Reading mutations in a minibinder against NTF2-related export protein 2

A phenylalanine on a β-strand is the landmark of this site on NTF2-related export protein 2 from Orchesella cincta. Around it lie further strands and loops, which a 70-residue minibinder meets with its first and third helices. Every structure and binding effect described here is calculated, and none is measured.

Target: MDCNEGNAEMTTLTPMQLPADSSLDENANNQVLPQCSTTSQDEALKVAETFCKTYYETVQKKPHLVSQLYLDTPVMIWDGNPILNQQQIQSFFEQLPSLTFSLMALDCHPASALAVGSRKTFFIKAAGLYRVSGPGSQKQFTQDIVLTADGNKYKIAVDTFRTKHPE

Starting binder: MSSSSEAVKEALARRLERLNNSKLSEEELDEMYDEFLEFREEYKDDPEMTKFFKSVMIAFALFAYEQFSQ

Modelled complex:
Amino acid sequence: MDCNEGNAEMTTLTPMQLPADSSLDENANNQVLPQCSTTSQDEALKVAETFCKTYYETVQKKPHLVSQLYLDTPVMIWDGNPILNQQQIQSFFEQLPSLTFSLMALDCHPASALAVGSRKTFFIKAAGLYRVSGPGSQKQFTQDIVLTADGNKYKIAVDTFRTKHPE
Amino acid sequence: MSSSSEAVKEALARRLERLNNSKLSEEELDEMYDEFLEFREEYKDDPEMTKFFKSVMIAFALFAYEQFSQ
Repeated sequence: MDCNEGNAEMTTLTPMQLPADSSLDENANNQVLPQCSTTSQDEALKVAETFCKTYYETVQKKPHLVSQLYLDTPVMIWDGNPILNQQQIQSFFEQLPSLTFSLMALDCHPASALAVGSRKTFFIKAAGLYRVSGPGSQKQFTQDIVLTADGNKYKIAVDTFRTKHPE
Repeated sequence: MSSSSEAVKEALARRLERLNNSKLSEEELDEMYDEFLEFREEYKDDPEMTKFFKSVMIAFALFAYEQFSQ
């Protein structure tokens, strides 16, 4: 359950494993006291995979429920369009054309307890292709999600979504 | 209800997006943090903005931490 470098193989950025996430851990390499940060990469990856599967299925099939995946007032920007409260989020997703997503890369980093306190929080980077229903071509997207625990559920605190659209 | 608070939310979201997409210097991070605190104080009587700043501060902590961890 340790290394899932295959996934953190850096979806795209660092071709080699690099600086791994845990390079700072190895810096201390030890230590006795700090077992406080226990979220493993394996746990983080499972959270990200499960959440993203639910998220993209919900966007595609149940757009009226997507807003429930967000905190009450997240930071949300889609292609430069800020969407800044639950009513706007719900309307935005209900007005989207039907889309299909193909997720091609997924990276997730758990936050240490020192950075965000005791609330489990994950930084997810997703990338892939999407297509509008009908005779459309596929387009690229990237999406950065900050996912944080809210009660017994994970919800989106921050969402930035970009399509690759040269025009 | 488009208002100046929406413009502020957008401006802050763009700063967070820059932090997520670029490495910033420590001075730039400190300035961004101070700006977030100033805006949070300025809008402390607005319940929607208060909730928004909770998300902003979470995002800032994580995006800044990731720059340090790399």

Each variant is built on and compared with the template, the best design up to that point. All mutations are in the binder.

Variant 1. In helix 1, Glu6 and Lys9 both touch target Leu84, and they hydrogen-bond to target Gln88 and the Leu84 backbone, respectively. In helix 3, Ala59 rests on target Val158. What does E6V + K9L + A59L do? Prediction: The set is computed to be unfavorable, and no reliable binding arrangement emerges. Lost polar side chains or crowding at position 59 could be responsible, but the effects cannot be separated.

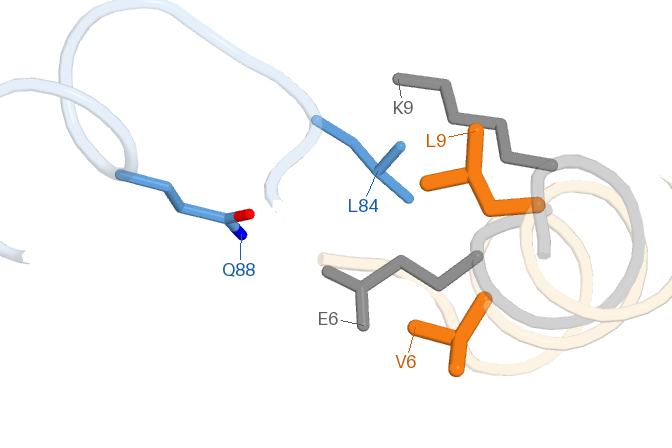
K9L and E6V near target Leu84 and Gln88, with old side chains gray, new ones orange and target residues blue. Here and below, any dashes link polar atoms that lie close in one sampled model; the description keeps to bonds found in a majority of the models.

Variant 2. Ser55 in helix 3 hydrogen-bonds to the backbone of target Thr73 and touches Pro74 and Ala157. How does S55N fare? Prediction: It is predicted to stabilize the complex and joins the template. Asn55 keeps the Thr73 bond and the Ala157 contact while the binder shifts. Binder Glu6 gains a hydrogen bond to target Asn85 and binder Phe63 reaches target Thr160, although other contacts lapse. The longer amide may hold the same loop from a better overall position.

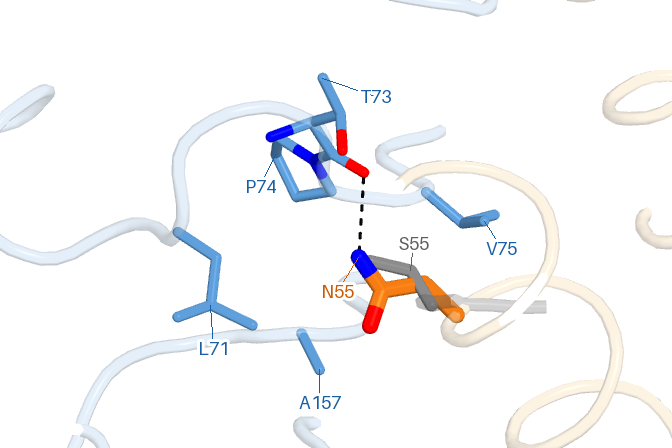
S55N with target Thr73, Pro74 and Ala157.

Variant 3. Glu17 in helix 1 now lies against target Ile77 and Gly80. What follows from E17T? Prediction: The predicted effect is negative, and the binder's placement becomes uncertain. Threonine is shorter and, being β-branched, less suited to a helix; either property could matter.

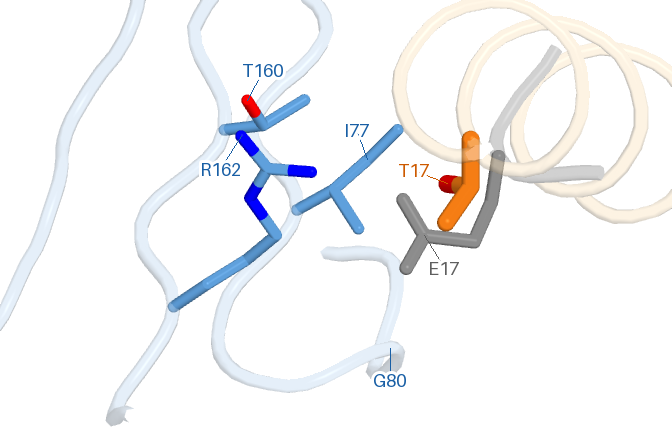
E17T with target Ile77 and Gly80.

Variant 4. Phe63 in helix 3 contacts Thr160 on a target strand. What is the effect of F63L? Prediction: This mutation is predicted to destabilize the complex greatly, leaving no dependable model of the interface. Leucine is also hydrophobic, so the ring's size or flat shape probably matters, whether against the target or within the binder.

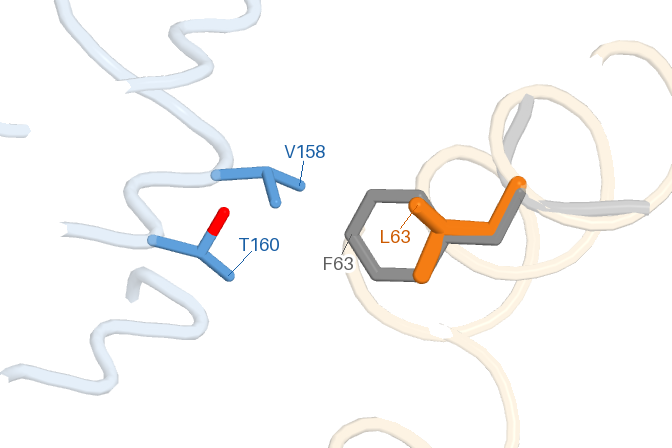
F63L with target Val158 and Thr160.

Variant 5. Phe52 in helix 3 covers target Thr73 and Val75 and forms a backbone hydrogen bond with Thr73. How does F52L compare? Prediction: The exchange is computed to be unfavorable. Leu52 retains only the packing against Thr73, the binder moves, and its Leu16 also loses target Val75. The ring seems to span loop and strand in a way that leucine cannot.

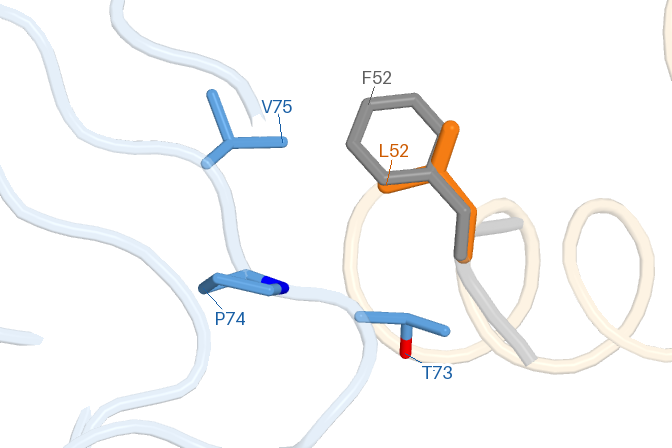
F52L with target Thr73, Pro74 and Val75.

Variant 6. Ala59 sits against target Val158. What happens with A59V alone? Prediction: The predicted effect is strongly negative, and the complex cannot be modelled with confidence. There is probably little room between helix 3 and the strand for extra methyl groups, a reading that also fits the leucine in variant 1.

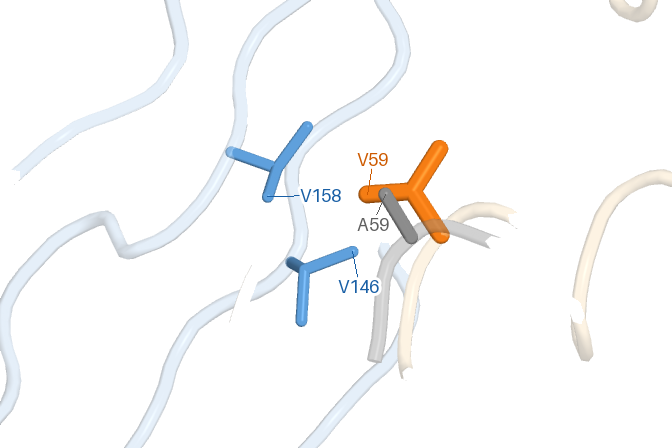
A59V with target Val146 and Val158.

Variant 7. Glu48 in helix 3 leans on target Thr73. What does the charge reversal E48R bring? Prediction: It is predicted to destabilize the complex. Arg48 only grazes Thr73, and the binder is displaced. Arginine may fit this loop less well, though the contacts reveal no specific charge conflict.

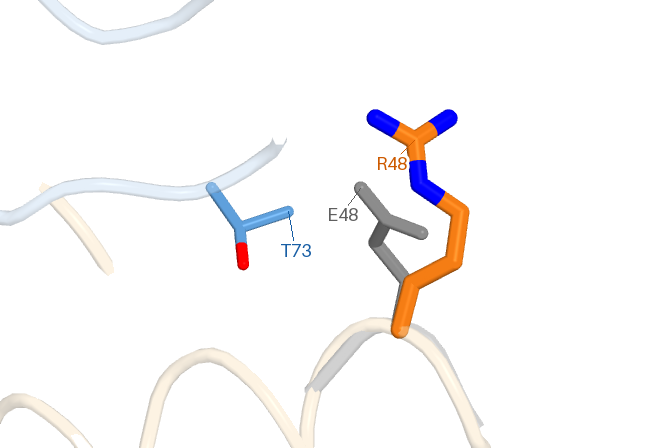
E48R with target Thr73.

Variant 8. Binder Ala13 touches target Pro82, binder Glu17 meets target Ile77 and Gly80, and binder Val56 just brushes target Val75. How does A13R + E17P + V56I fare? Prediction: The combination is computed to be unfavorable, with no trustworthy docking geometry. Proline interrupts a helix's backbone hydrogen bonds and is a plausible cause, but its effect is not isolated.

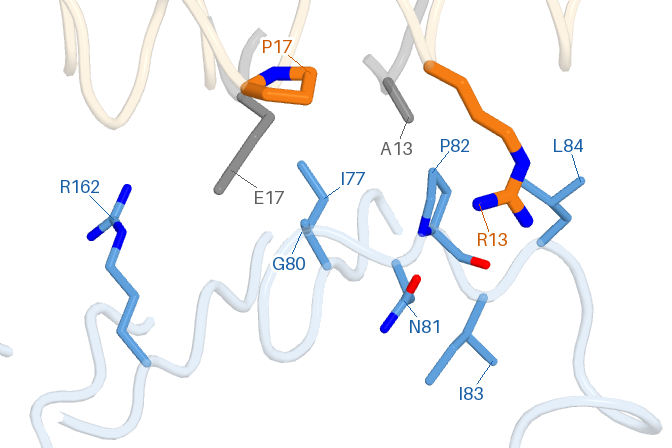
E17P and A13R with target Ile77, Gly80, Pro82 and Leu84.

Variant 9. Glu6 hydrogen-bonds to target Asn85, and Glu17 contacts target Ile77 and Gly80. Glu66 in helix 3 touches target Phe123 and forms a salt bridge with Lys125. What comes of E6T + E17P + E66T? Prediction: A large destabilization of the complex is predicted, and the binding mode is left unresolved. Helix 1 again carries a proline while two other glutamates lose their charge and reach, so the cost may be shared.

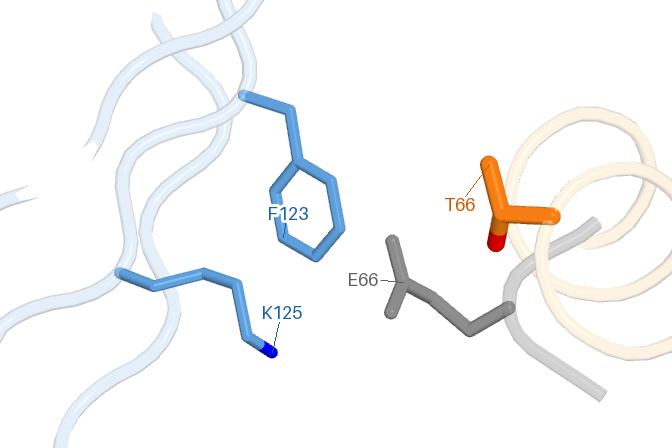
E66T with target Phe123 and Lys125.

Variant 10. Glu66 has the same target partners, Phe123 and Lys125. What does E66A do by itself? Prediction: Here the predicted effect is negative. Ala66 still touches Phe123, but the salt bridge is gone, and contacts along helix 1 rearrange. Alanine probably offers too little surface to make up for the lost pairing.

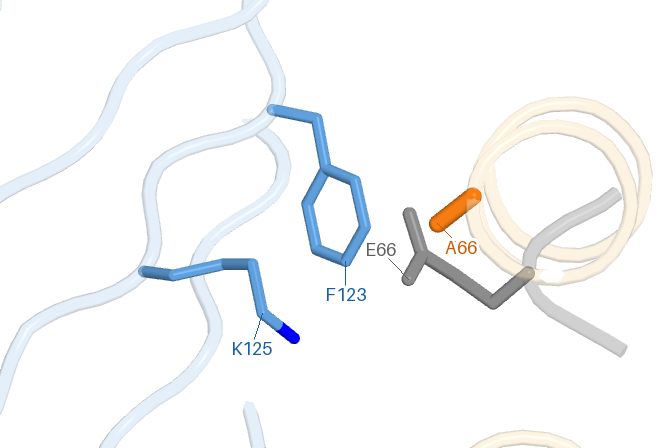
E66A with target Phe123 and Lys125.

Variant 11. Asn21 in helix 1 hydrogen-bonds to target Arg162. How does N21M compare? Prediction: The change is computed to be roughly neutral, and the template stays as it is. Met21 lies along Arg162 in place of the hydrogen bond, while gains and losses elsewhere appear to cancel. Arginine has both a charged tip and an aliphatic stem, which may let it accept either partner.

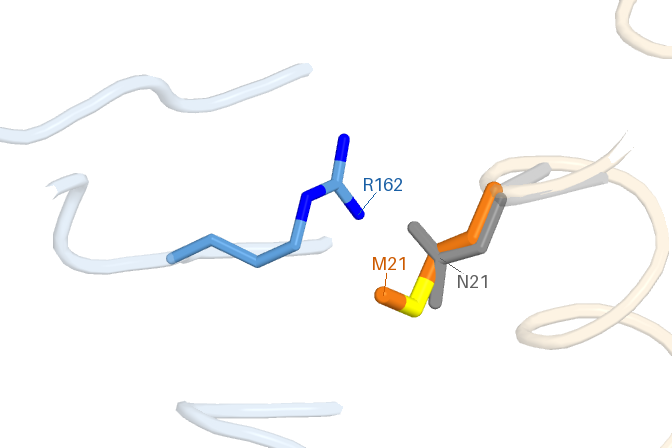
N21M with target Arg162.

Variant 12. Ala13 in helix 1 touches target Pro82. What is the result of A13M? Prediction: The mutation is computed to be favorable and is carried forward alongside S55N. Met13 reaches target Val75 and Leu84 as well as Pro82. Its flexible, nonpolar chain likely fills a hydrophobic patch that alanine leaves largely uncovered.

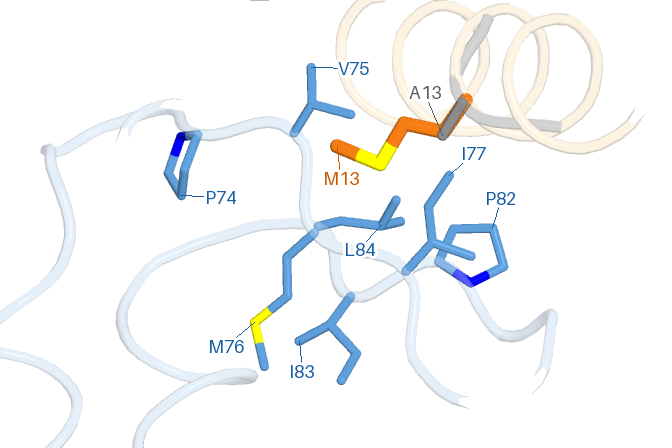
A13M with target Val75, Pro82 and Leu84.

Variant 13. Leu16 in helix 1 contacts target Val75, and Ile58 in helix 3 contacts target Val146. Glu66 touches target Phe123 and pairs with Lys125, but also lies near the like-charged Asp144. What does L16F + I58L + E66I do? Prediction: Together they are predicted to stabilize the complex, and all three enter the template. Leu58 spans target Val116 and Val146, Ile66 rests against target Asp144, and Phe16 only skims target Ile77. Binder Tyr65 gains packing against target His109. Broader nonpolar contact and relief of repulsion may both help, but no single mutation can be credited, and removing the charge with E66A was not enough.

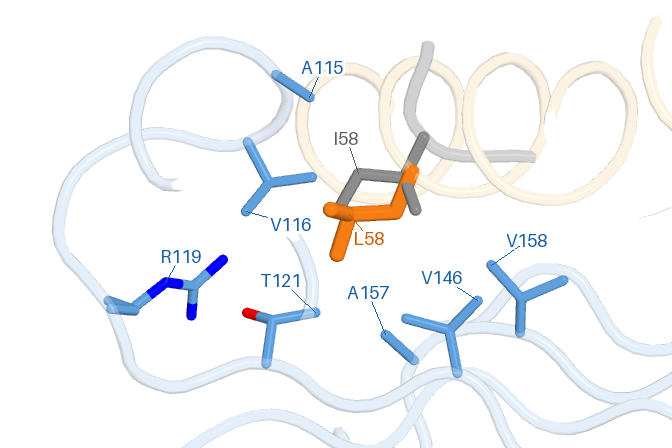
I58L with target Val116 and Val146.

Variant 14. In helix 3, Val56 lightly touches target Val75, and Phe68 has no consistent target partner. Tyr65 hydrogen-bonds to target His109 and lies against His109, Phe123 and Lys125. How does V56A + Y65D + F68A fare? Prediction: The predicted effect is negative. Asp65 keeps the hydrogen bond and the Phe123 contact and forms a salt bridge with Lys125, but no longer packs against His109 or Lys125. The ring may be worth more than the new charge pair, although the two alanines could also weaken the binder's own packing.

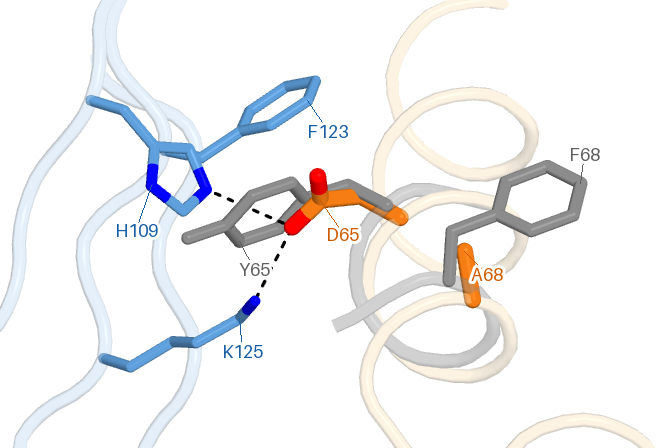
Y65D and F68A with target His109, Phe123 and Lys125.

Variant 15. In the present template, Glu17 still meets target Ile77 and Gly80. What does E17T do in this setting? Prediction: It is computed to be unfavorable, as in variant 3. This time the contacts can be read: Thr17 keeps Gly80 but loses Ile77, which suggests that side-chain reach matters here.

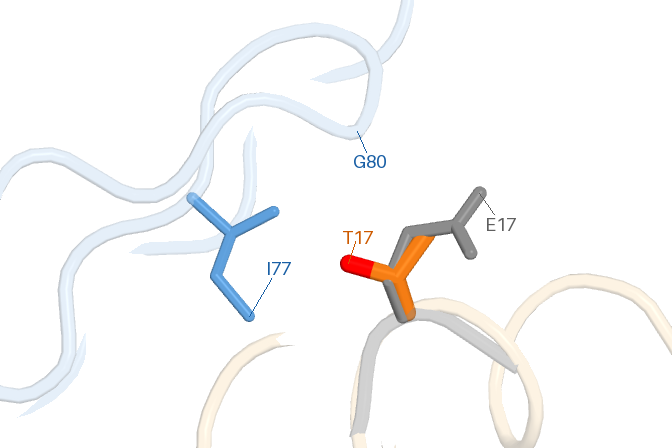
E17T with target Ile77 and Gly80.

Variant 16. Glu10 in helix 1 rests on target Leu84. What follows from E10Q, which removes the charge but keeps the shape? Prediction: Destabilization of the complex is predicted. Gln10 touches Leu84 just as glutamate does, so the contacts do not explain the difference.

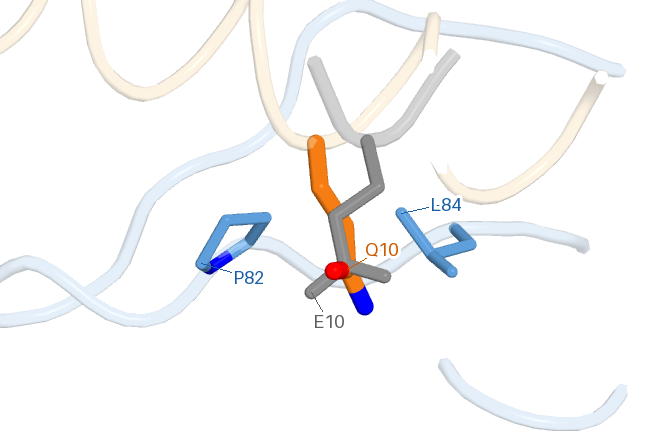
E10Q with target Pro82 and Leu84.

The best design overall is variant 13, carrying A13M + L16F + S55N + I58L + E66I. It is computed to be far more favorable than the starting binder, and its interface is modelled with confidence.

Final binder: MSSSSEAVKEALMRRFERLNNSKLSEEELDEMYDEFLEFREEYKDDPEMTKFFKNVMLAFALFAYIQFSQ

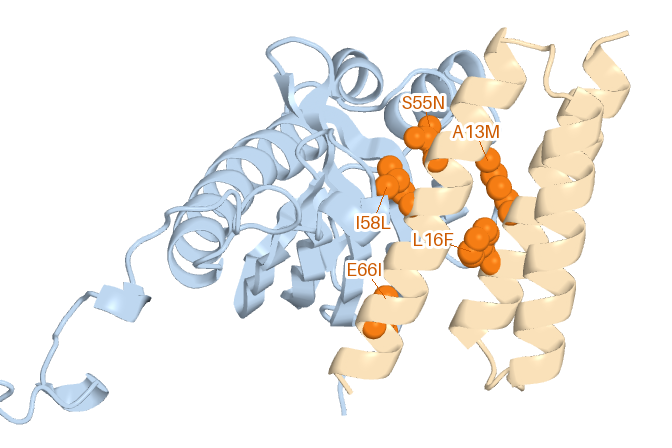
The final complex, with the target pale blue, the binder pale orange and side chains that differ from the start as orange spheres.

For this target, the predictions favor nonpolar coverage matched to the available space. On binder helix 1, that means a long, flexible Met13 over target Val75, Ile77, Pro82 and Leu84, flanked by glutamates at positions 10 and 17. On helix 3, they favor aromatic Phe52 and hydrogen-bonding Asn55 at target Thr73, and small Ala59 against target Val75 and Val158. Binder Leu58 and Leu62 cover target Val146 and its neighbors, Tyr65 lies against target His109, Phe123 and Lys125, and Ile66 meets target Asp144, though these choices are not tested singly. Binder Phe63 is worth keeping despite having no steady target contact in the final model, while position 21 accepts asparagine or methionine.

The predictions argue most strongly against enlarging binder Ala59 or replacing Phe63 with leucine. They also disfavor leucine at position 52, threonine at 17, glutamine at 10, arginine at 48 and alanine at 66. Proline at 17 and aspartate at 65 appear only in combinations computed to be unfavorable, so their individual costs remain uncertain.